The surface that this minibinder covers on ribosome-binding factor A from Planctomycetota has three parts: a helix bearing both charged and nonpolar side chains, the exposed face of the neighboring strands, and a partly helical stretch toward the C-terminus. All structures and binding outcomes described here are computed predictions, not experimental measurements.

Target sequence: MSSRRLLKAAEAIREVVANAIVTEVRDPRVRDVTVIGVEVSPDMREAKVKVSVMGDETQKNLSLRGLQNSAGFLQSKIANRMDTRYTPKLRFEVDRGQENAMTVSEILARIQQEKEGATDDRDQNDSGEDATPHSND

Starting binder, 93 residues: SLEKFFNFVDALADALIDQNKSMIRRFKANPDAPKAKQLDIVRKLRRNKENLGIYVAEYALLTSDKDAAQILIDKYKEVASLHEELVGVYKSN

Backbone model:
């Protein structure tokens, strides 16, 4: 299959899967999941579906299990859309590009730990930190 | 790395732009679909938008590359604008 046909197939699969996740998939493990890319094998027997999953590793693994459990349903949706003799098997994987960056949750937790430490210090040593009062008119 | 994080957030933003556009077309093509199902979709896409906003904010806080941050901020604004359009179509249906 030509490279252009593979790209068109990947786009069609991406659209079907992305839409079905929000309109039809009811597995409660599939939460905060977005399809961010699809790559179809040259023989069109497999499609790798890269997803974003918000949450920790437990939630990511639960969502992957829910997506794999839905794979047969999603494959039937693709077959109807593409009207082809072969429907690729779906393989889901989580994009982990955020692994080397601090999450908002980690930033907030660090801020709270710093405030709790400063609050403990404030019980004894905080009298001088009122340097910038803010007033509203 | 921050490069991998940028690429992840950028791909996510593009996916959400496409997803909101697709659902806008779906709502317009099926105005008589049950309102409860349309509302469920709106709520899911709102969560997706909010999650993108968290990632964009995190990237903007961590990077020194203001142009890269602005690219993602602009894409977030586009997702937010499309989401408002989707909500408008829902309310009109």
């Amino acid at each position: 299959m030509s490279s252009r046909r593979l790209l068109k197939a990947a786009e069609a699969i991406r659209e079907v899967v992305a839409n079905a996740i929000v309109t039809e998939v009811r597995d409660p493990r599939v939460r905060d999941v977005t399809v961010i890319g699809v790559e179809v094998s040259p023989d069109m027997r497999e499609a790798k579906v890269k997803v974003s999953v918000m949450g920790d590793e437990t939630q990511k693994n639960l969502s992957l299990r829910g997506l794999q459990n839905s794979a047969g349903f999603l494959q039937s949706k693709i077959a109807n859309r593409m009207d082809t003799r072969y429907t690729p098997k779906l393989r889901f994987e989580v994009d982990r590009g955020q692994e080397n960056a601090m999450t908002v949750s980690e930033i907030l937790a660090r801020i709270q730990q710093e405030k709790e430490g400063a609050t403990d210090d404030r019980d004894q040593n905080d009298s001088g930190e009122d340097a910038t009062p803010h007033s509203n008119d | 790395s921050l490069e991998k994080f940028f690429n992840f957030v950028d791909a996510l933003a593009d996916a959400l732009i496409d997803q909101n556009k697709s659902m806008i077309r779906r709502f317009k093509a099926n105005p008589d679909a049950p309102k409860a199902k349309q509302l469920d979709i709106v709520r899911k896409l709102r969560r997706n938008k909010e999650n993108l906003g968290i990632y964009v904010a995190e990237y903007a806080l961590l990077t020194s590359d203001k142009d890269a941050a602005q690219i993602l901020i602009d894409k977030y604004k586009e997702v937010a604008s499309l989401h408002e359009e989707l909500v408008g179509v829902y309310k009109s249906n």

The binder meets the target with two helices. On the first, Phe8 nestles among target Ile36, Ser52, Asp95, Gly97 and Gln98, while Leu12, Ala15 and Leu16 lie along a target strand. On the second, Lys44 and Leu45 cover target Val22, and Arg47 pairs with target Asp32. Each mutant is built from and compared with the baseline, the best design so far. Mutations are always in the binder, and target residues are labelled as such.

The first mutant combines Lys4→Arg, Leu16→Tyr and Lys44→Leu, and its predicted binding is much weaker. In the baseline, Lys4 touches target Gly97, Leu16 rests on target Thr34, and Lys44 hydrogen-bonds to the backbone of target Val22. Leucine's side chain cannot supply that bond, and tyrosine may crowd the strand, but the mutant has no reliable placement in which to check either idea.

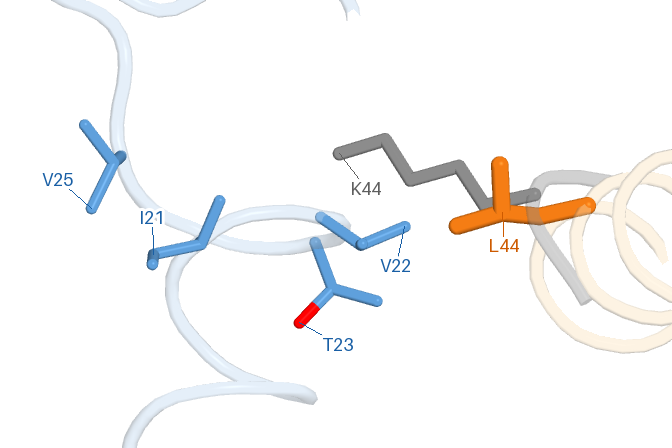
Lys44→Leu beside target Ile21, Val22, Thr23 and Val25, with the old side chain gray, the new one orange and target residues blue. Dashes in these pictures mark polar contacts in a single prediction; some don't hold up in repeat predictions, and the text doesn't count them.

With Lys44→Met, Tyr55→Ala and Glu58→Thr, predicted affinity is far lower. The binder shifts, and Met44 still lies against target Val22 but lacks the backbone hydrogen bond. Ala55 gives up tyrosine's contact with target Met54, and Thr58 loses glutamate's with target Met102. The second helix seems to loosen at several points at once.

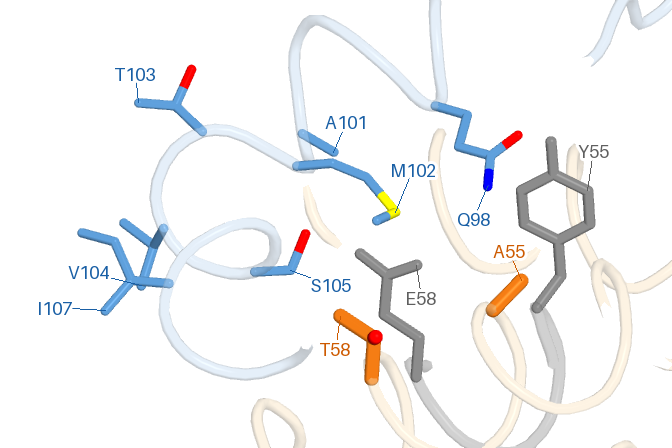
Glu58→Thr and Tyr55→Ala near target Gln98, Met102, Val104 and Ile107.

Phe8→Ser, Ala15→Lys and Leu45→His together are predicted to destabilize the complex severely, leaving no well-defined binding mode. All three put polar groups where nonpolar ones meet target Ile36 or Val22. Serine in particular would leave most of the space around the Phe8 ring empty, though its share of the loss cannot be separated out.

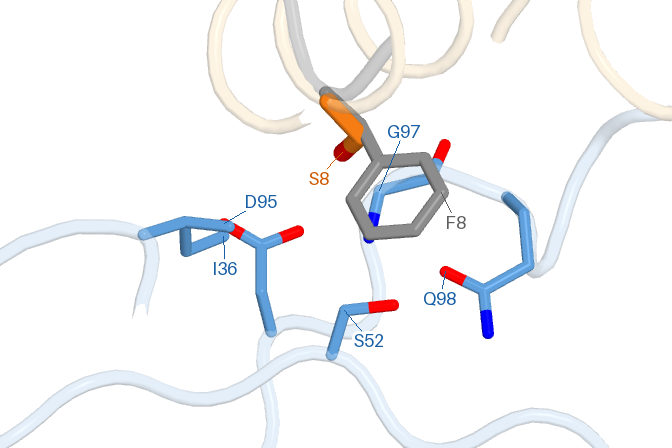
Phe8→Ser, overlaid on the baseline pose, among target Ile36, Ser52, Asp95, Gly97 and Gln98.

The mutant carrying Leu12→Arg and Leu62→Asp is predicted to bind far worse, and its position on the target is uncertain. Leu62 has no lasting contact to lose, whereas Leu12 covers target Thr34 and Ile36. Forcing a long, charged arginine onto that uncharged patch is a plausible cause.

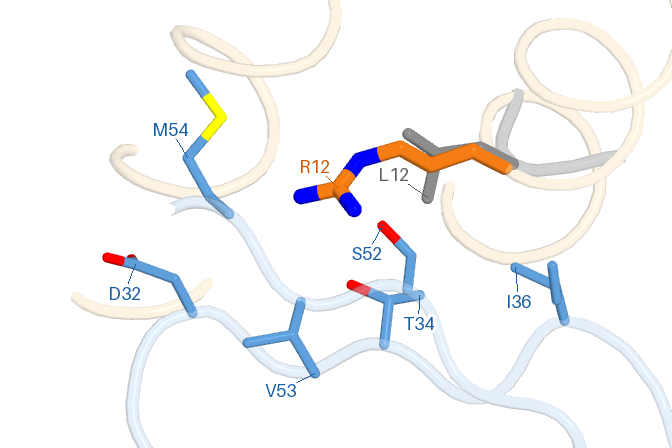
Leu12→Arg, overlaid on the baseline pose, near target Thr34, Ile36 and Met54.

Pairing Gln19→Asn with Leu62→Gln gives stronger predicted binding. The shorter Asn19 loses a hydrogen bond to the backbone of target Ala18 and only grazes that helix. Gln62, however, reaches target Ala101, Met102 and Ile107 and hydrogen-bonds to the backbone of that methionine, which may outweigh the loss. The binder also shifts, bringing Lys4 and Phe5 against target Asn100. Both mutations enter the baseline.

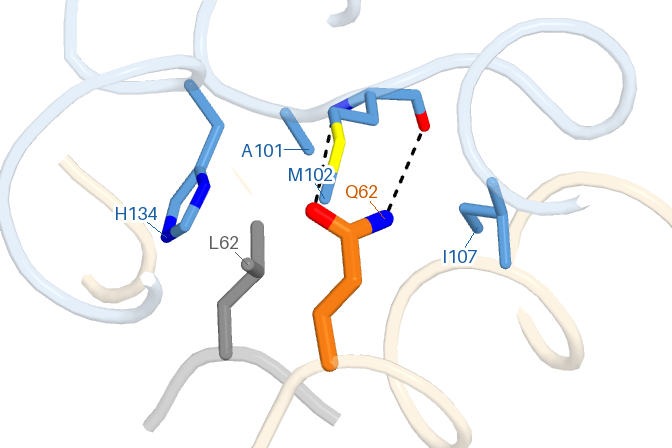
Leu62→Gln with target Ala101, Met102 and Ile107.

Asn19→Tyr with Asn51→Tyr lowers predicted affinity sharply. In the baseline, binder Asn19 skims target Ala18, Asn19 and Val22, and Asn51 lies against target Met54. There may be too little room for aromatic rings at these sites, although no dependable complex emerges to show a clash.

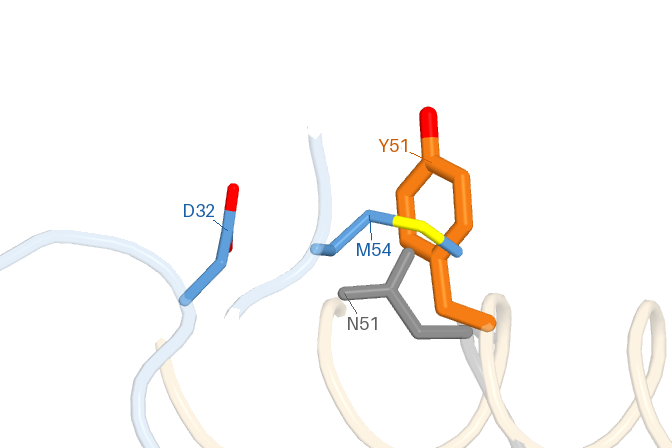
Asn51→Tyr, overlaid on the baseline pose, beside target Asp32 and Met54.

Next come Phe8→Tyr, Asn51→Ile and Ile54→Val, and predicted binding is much weaker. Tyr8 keeps most of the ring's neighbors and adds a hydrogen bond to target Ser52. Ile51 still touches target Met54, but the smaller Val54 no longer does, and the binder's N-terminal end lets go of target Asn100. An added hydrogen bond need not pay for packing lost elsewhere.

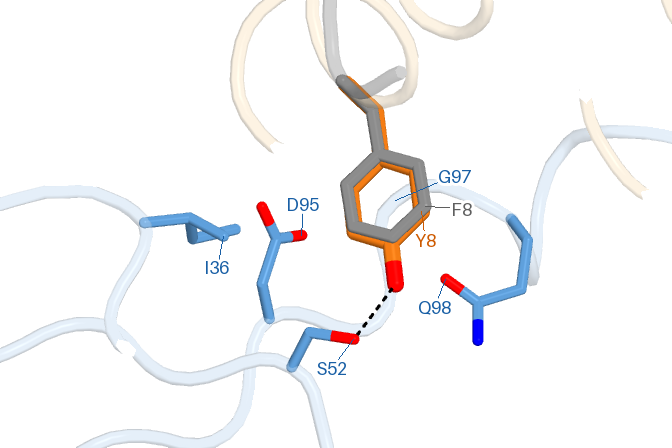
Phe8→Tyr among target Ile36, Ser52, Asp95, Gly97 and Gln98.

For Lys4→Glu, Asn48→Lys and Ile71→Phe, predicted affinity is lower. Glu4 makes only glancing contact with target Asn100, where lysine packs. Lys48 turns a faint contact into a hydrogen bond to the backbone of target Val33, and position 71, on the third helix, stays off the interface. These mixed changes do not clearly explain the decline.

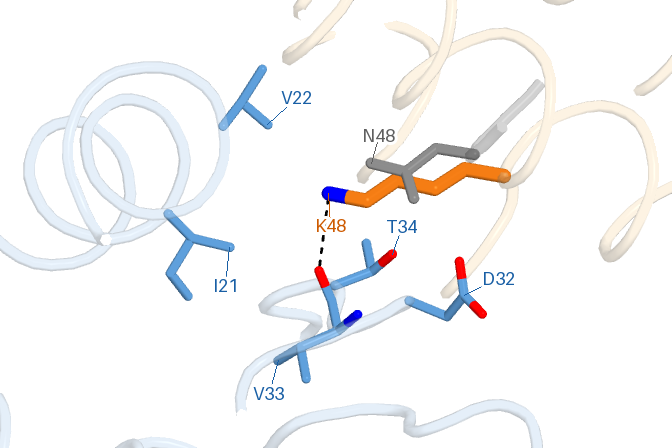
Asn48→Lys near target Asp32, Val33 and Thr34.

A mutant with Met23→Leu, Arg26→Gln and Ile54→Phe is predicted to bind much worse and cannot be placed with confidence. In the baseline, Met23 and Arg26 both lean on target Thr23, Met23 also touches target Asn19, and Ile54 meets target Met54. Branched leucine and bulky phenylalanine may fit these surfaces less well.

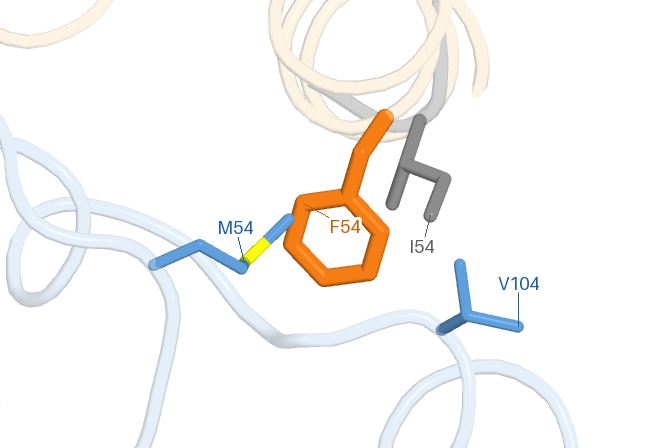
Ile54→Phe, overlaid on the baseline pose, with target Met54 and Val104.

Leu2→Val, Phe5→Ile and Glu58→Gln are predicted to destabilize the complex greatly. Val2 loses an already marginal contact, and Ile5 keeps target Ala101 but not Gln98 or Asn100. Glu58 in the baseline lies along target Thr103, Val104 and Ile107 and hydrogen-bonds to the valine's backbone; Gln58 retains only the isoleucine contact. A carboxylate accepts hydrogen bonds more strongly than an amide, which may matter here.

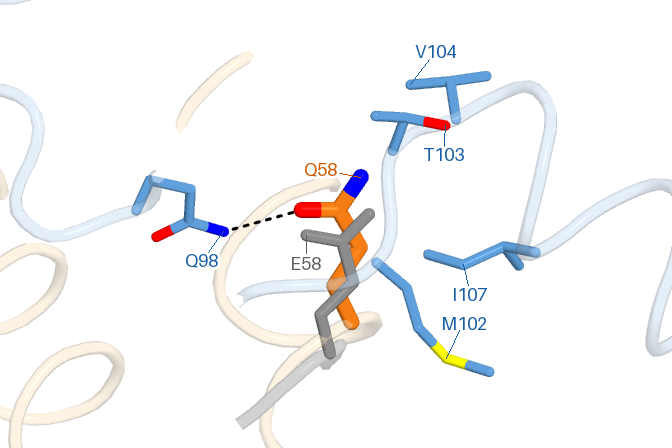
Glu58→Gln beside target Thr103, Val104 and Ile107.

Combining Asp18→Leu, Asn19→Asp and Ile41→Ala yields higher predicted affinity. The salt bridge to target Arg14 passes from position 18 to Asp19, while Leu18 packs against the same arginine. Arginine has a charged tip on a hydrocarbon stem, so an acid beside a nonpolar residue probably suits it well. Ala41 keeps contact with target Val22 but not Thr23. Elsewhere, the Ala15 backbone bonds to target Arg14, and Ser22 and Arg25 engage target Glu15. This mutant becomes the baseline.

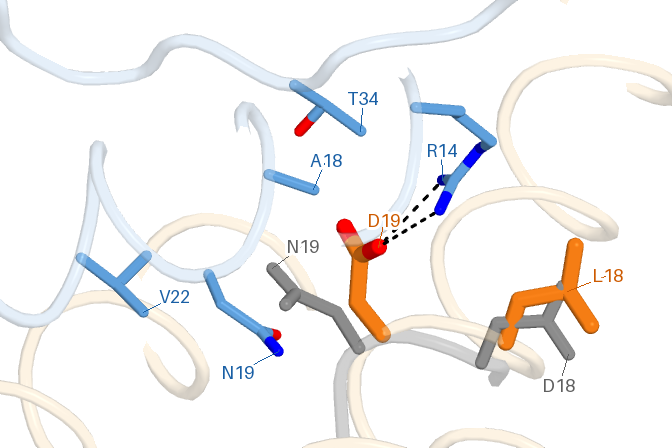
Asn19→Asp and Asp18→Leu with target Arg14, Ala18 and Asn19.

With Phe5→Tyr, Asp19→Gly and Ile54→Phe, predicted binding is far weaker, and no trustworthy arrangement appears. Glycine cannot form the salt bridge to target Arg14 and tends to loosen helices. The other mutations enlarge side chains that already fit against the target, Phe5 at target Gln98 and Ala101, and Ile54 at target Met54.

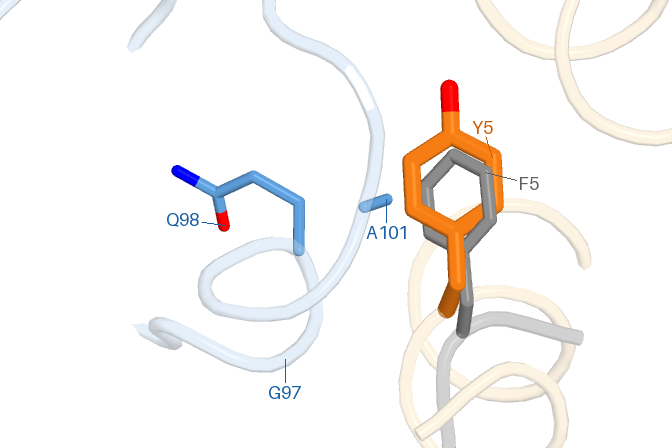
Phe5→Tyr, overlaid on the baseline pose, near target Gly97, Gln98 and Ala101.

The combination of Phe8→Tyr, Leu18→Val and Asp19→Asn is predicted to bind much worse. Tyr8 again hydrogen-bonds to target Ser52, but Val18 and Asn19 merely brush target Arg14, and the Ala15 backbone bond to it disappears. Releasing that arginine is a likely cause, though the tyrosine may contribute, since burying a hydroxyl means stripping away its water.

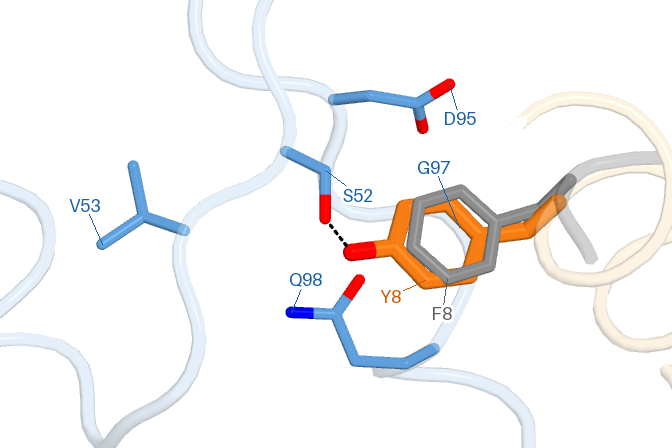
Phe8→Tyr with target Ser52, Val53, Asp95, Gly97 and Gln98.

Ala15→Gly plus Gln62→Glu makes predicted affinity much lower, with the binding mode unresolved. Glycine removes the methyl group that rests on target Ile36 and may weaken the first helix. Glutamate matches glutamine's shape beside target Met102, but adds a charge and loses the ability to donate a side-chain hydrogen bond.

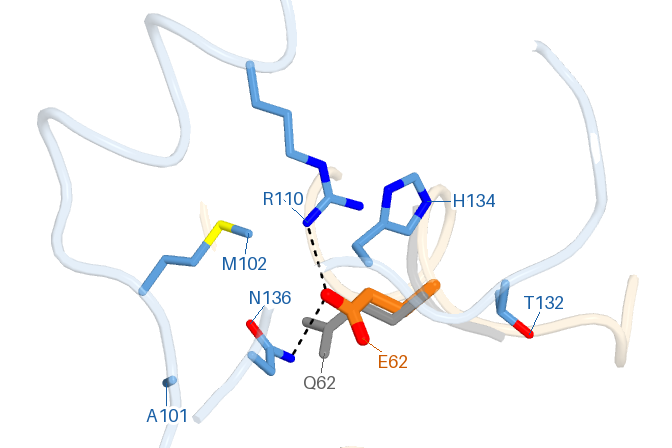
Gln62→Glu near target Ala101, Met102 and Arg110.

Leu16→Phe, Ala41→Gly and Gln62→Ile weaken predicted binding drastically. The baseline residues touch target Thr34, Val22 and Met102, respectively. Crowding at position 16, a more flexible helix at 41 and loss of the amide at 62 could each contribute, but the modelled complex is too uncertain to distinguish them.

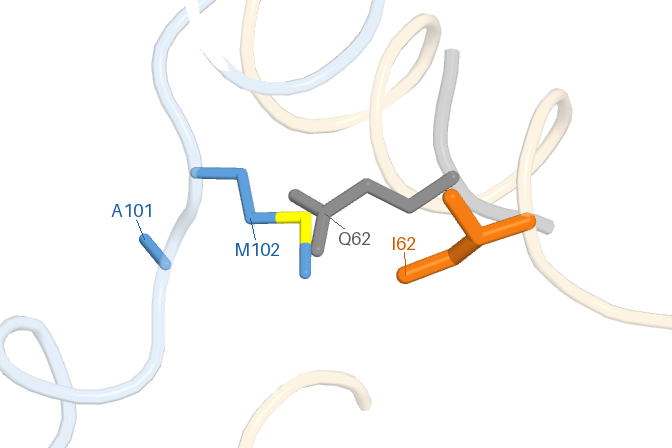
Gln62→Ile beside target Ala101 and Met102.

Together, Leu18→Phe and Arg26→Glu are predicted to destabilize the complex heavily, and the binder finds no convincing position. Binder Arg26 in this baseline forms a salt bridge with target Glu24, while sitting near the like charge of target Lys77. Glutamate would turn that bridge into repulsion, and phenylalanine may fit target Arg14 less neatly than leucine.

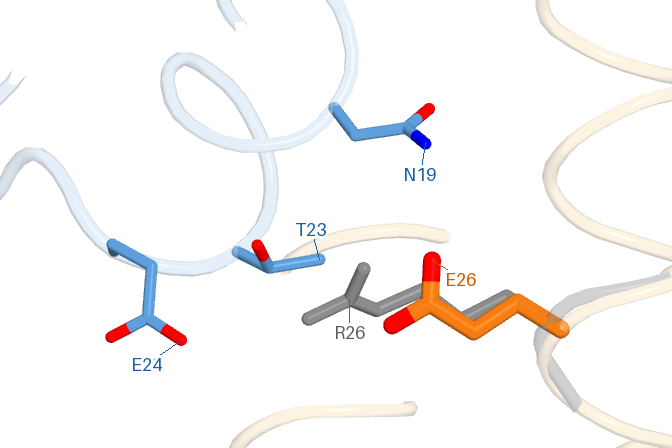
Arg26→Glu, overlaid on the baseline pose, with target Asn19, Thr23 and Glu24.

For Asp19→Pro with Glu58→Arg, predicted affinity is far lower, and the new contacts cannot be read reliably. Proline removes the acid facing target Arg14 and probably distorts the first helix. Arginine, a hydrogen-bond donor, is unlikely to replace Glu58 as an acceptor at the backbone of target Val104.

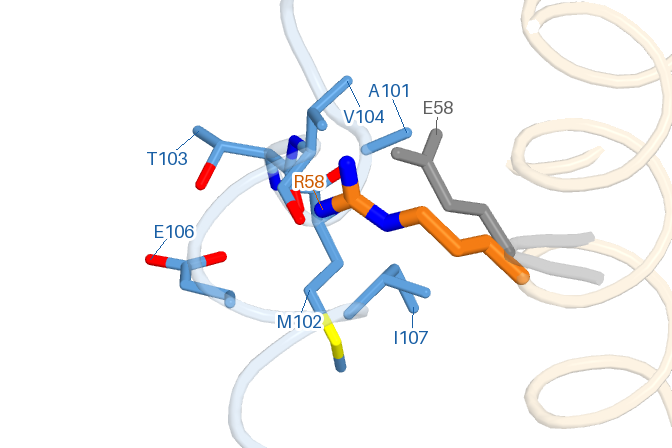
Glu58→Arg, overlaid on the baseline pose, near target Thr103, Val104 and Ile107.

The mutant with Arg26→Ile, Asp40→Glu and Arg43→Glu is predicted to bind better. Ile26 trades arginine's mixed electrostatic surroundings for packing against target Asn19. Whereas Asp40 only skims target Val22, the longer Glu40 forms a salt bridge with target Arg26. Position 43 has no persistent contact before or after, though an acid there might temper the positive charge of this helix. Ser1 and Phe5 also regain target Asn100. All three mutations are carried forward.

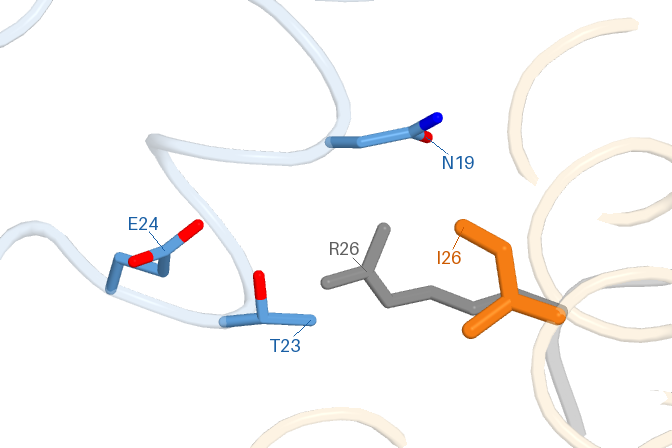
Arg26→Ile beside target Asn19, Thr23 and Glu24.

Leu18→Asp, Ile26→Arg and Gln62→Leu restore three starting residues, and predicted binding is much weaker, with no credible placement. The changes remove the side chains that pack on target Arg14 and Asn19 and bond to the backbone of target Met102. The starting design accommodates all three residues, so context probably matters: Asp18, for example, now sits beside another acid, Asp19.

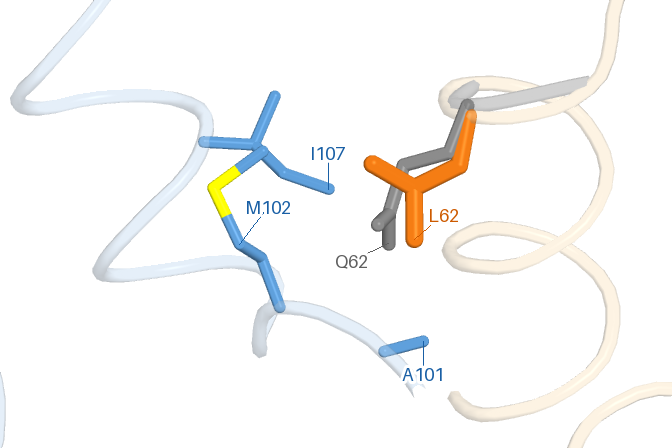
Gln62→Leu, overlaid on the baseline pose, with target Ala101, Met102 and Ile107.

The best design overall carries Asp18→Leu, Gln19→Asp, Arg26→Ile, Asp40→Glu, Ile41→Ala, Arg43→Glu and Leu62→Gln. Its predicted binding is far stronger than that of the starting binder, and its interface is modelled with confidence.

Final binder: SLEKFFNFVDALADALILDNKSMIRIFKANPDAPKAKQLEAVEKLRRNKENLGIYVAEYALQTSDKDAAQILIDKYKEVASLHEELVGVYKSN

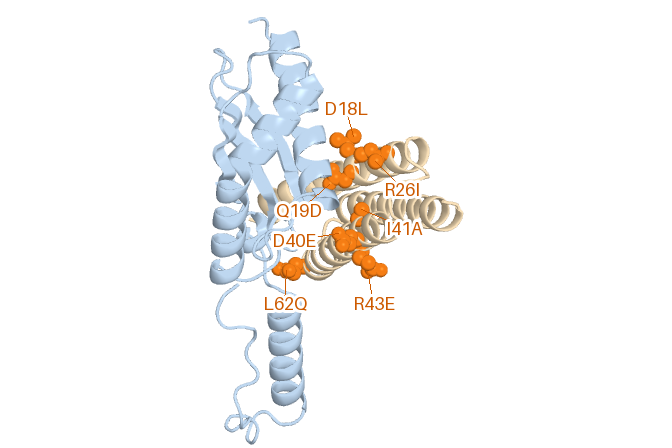
The whole final complex, with the target pale blue, the binder pale orange and side chains that differ from the start as orange spheres.

Because every mutant changes several residues, the preferences of individual positions remain inferences. The predictions favor a nonpolar face on the first helix: Phe5 against target Gln98 and Ala101, Phe8 beside target Ile36 and Ser52, small Ala15, and Leu12 and Leu16 over target Thr34. Along the target helix, they favor Leu18 and acidic Asp19 around target Arg14, polar Ser22 and basic Arg25 at target Glu15, and nonpolar Met23, Ile26 and Leu45 across target Asn19, Val22 and Thr23.

On the second helix, the favored side chains either complement a charge, as Glu40 does for target Arg26 and Arg47 for target Asp32, or reach the target's backbone, as Lys44 does around target Val22, Glu58 at target Val104 and Gln62 at target Met102. The predictions argue against polar or charged groups in the nonpolar face, aromatic rings at positions 16, 18, 19, 51 and 54, glycine or proline within the helices, and even similar-looking substitutions that give up those salt bridges or backbone hydrogen bonds.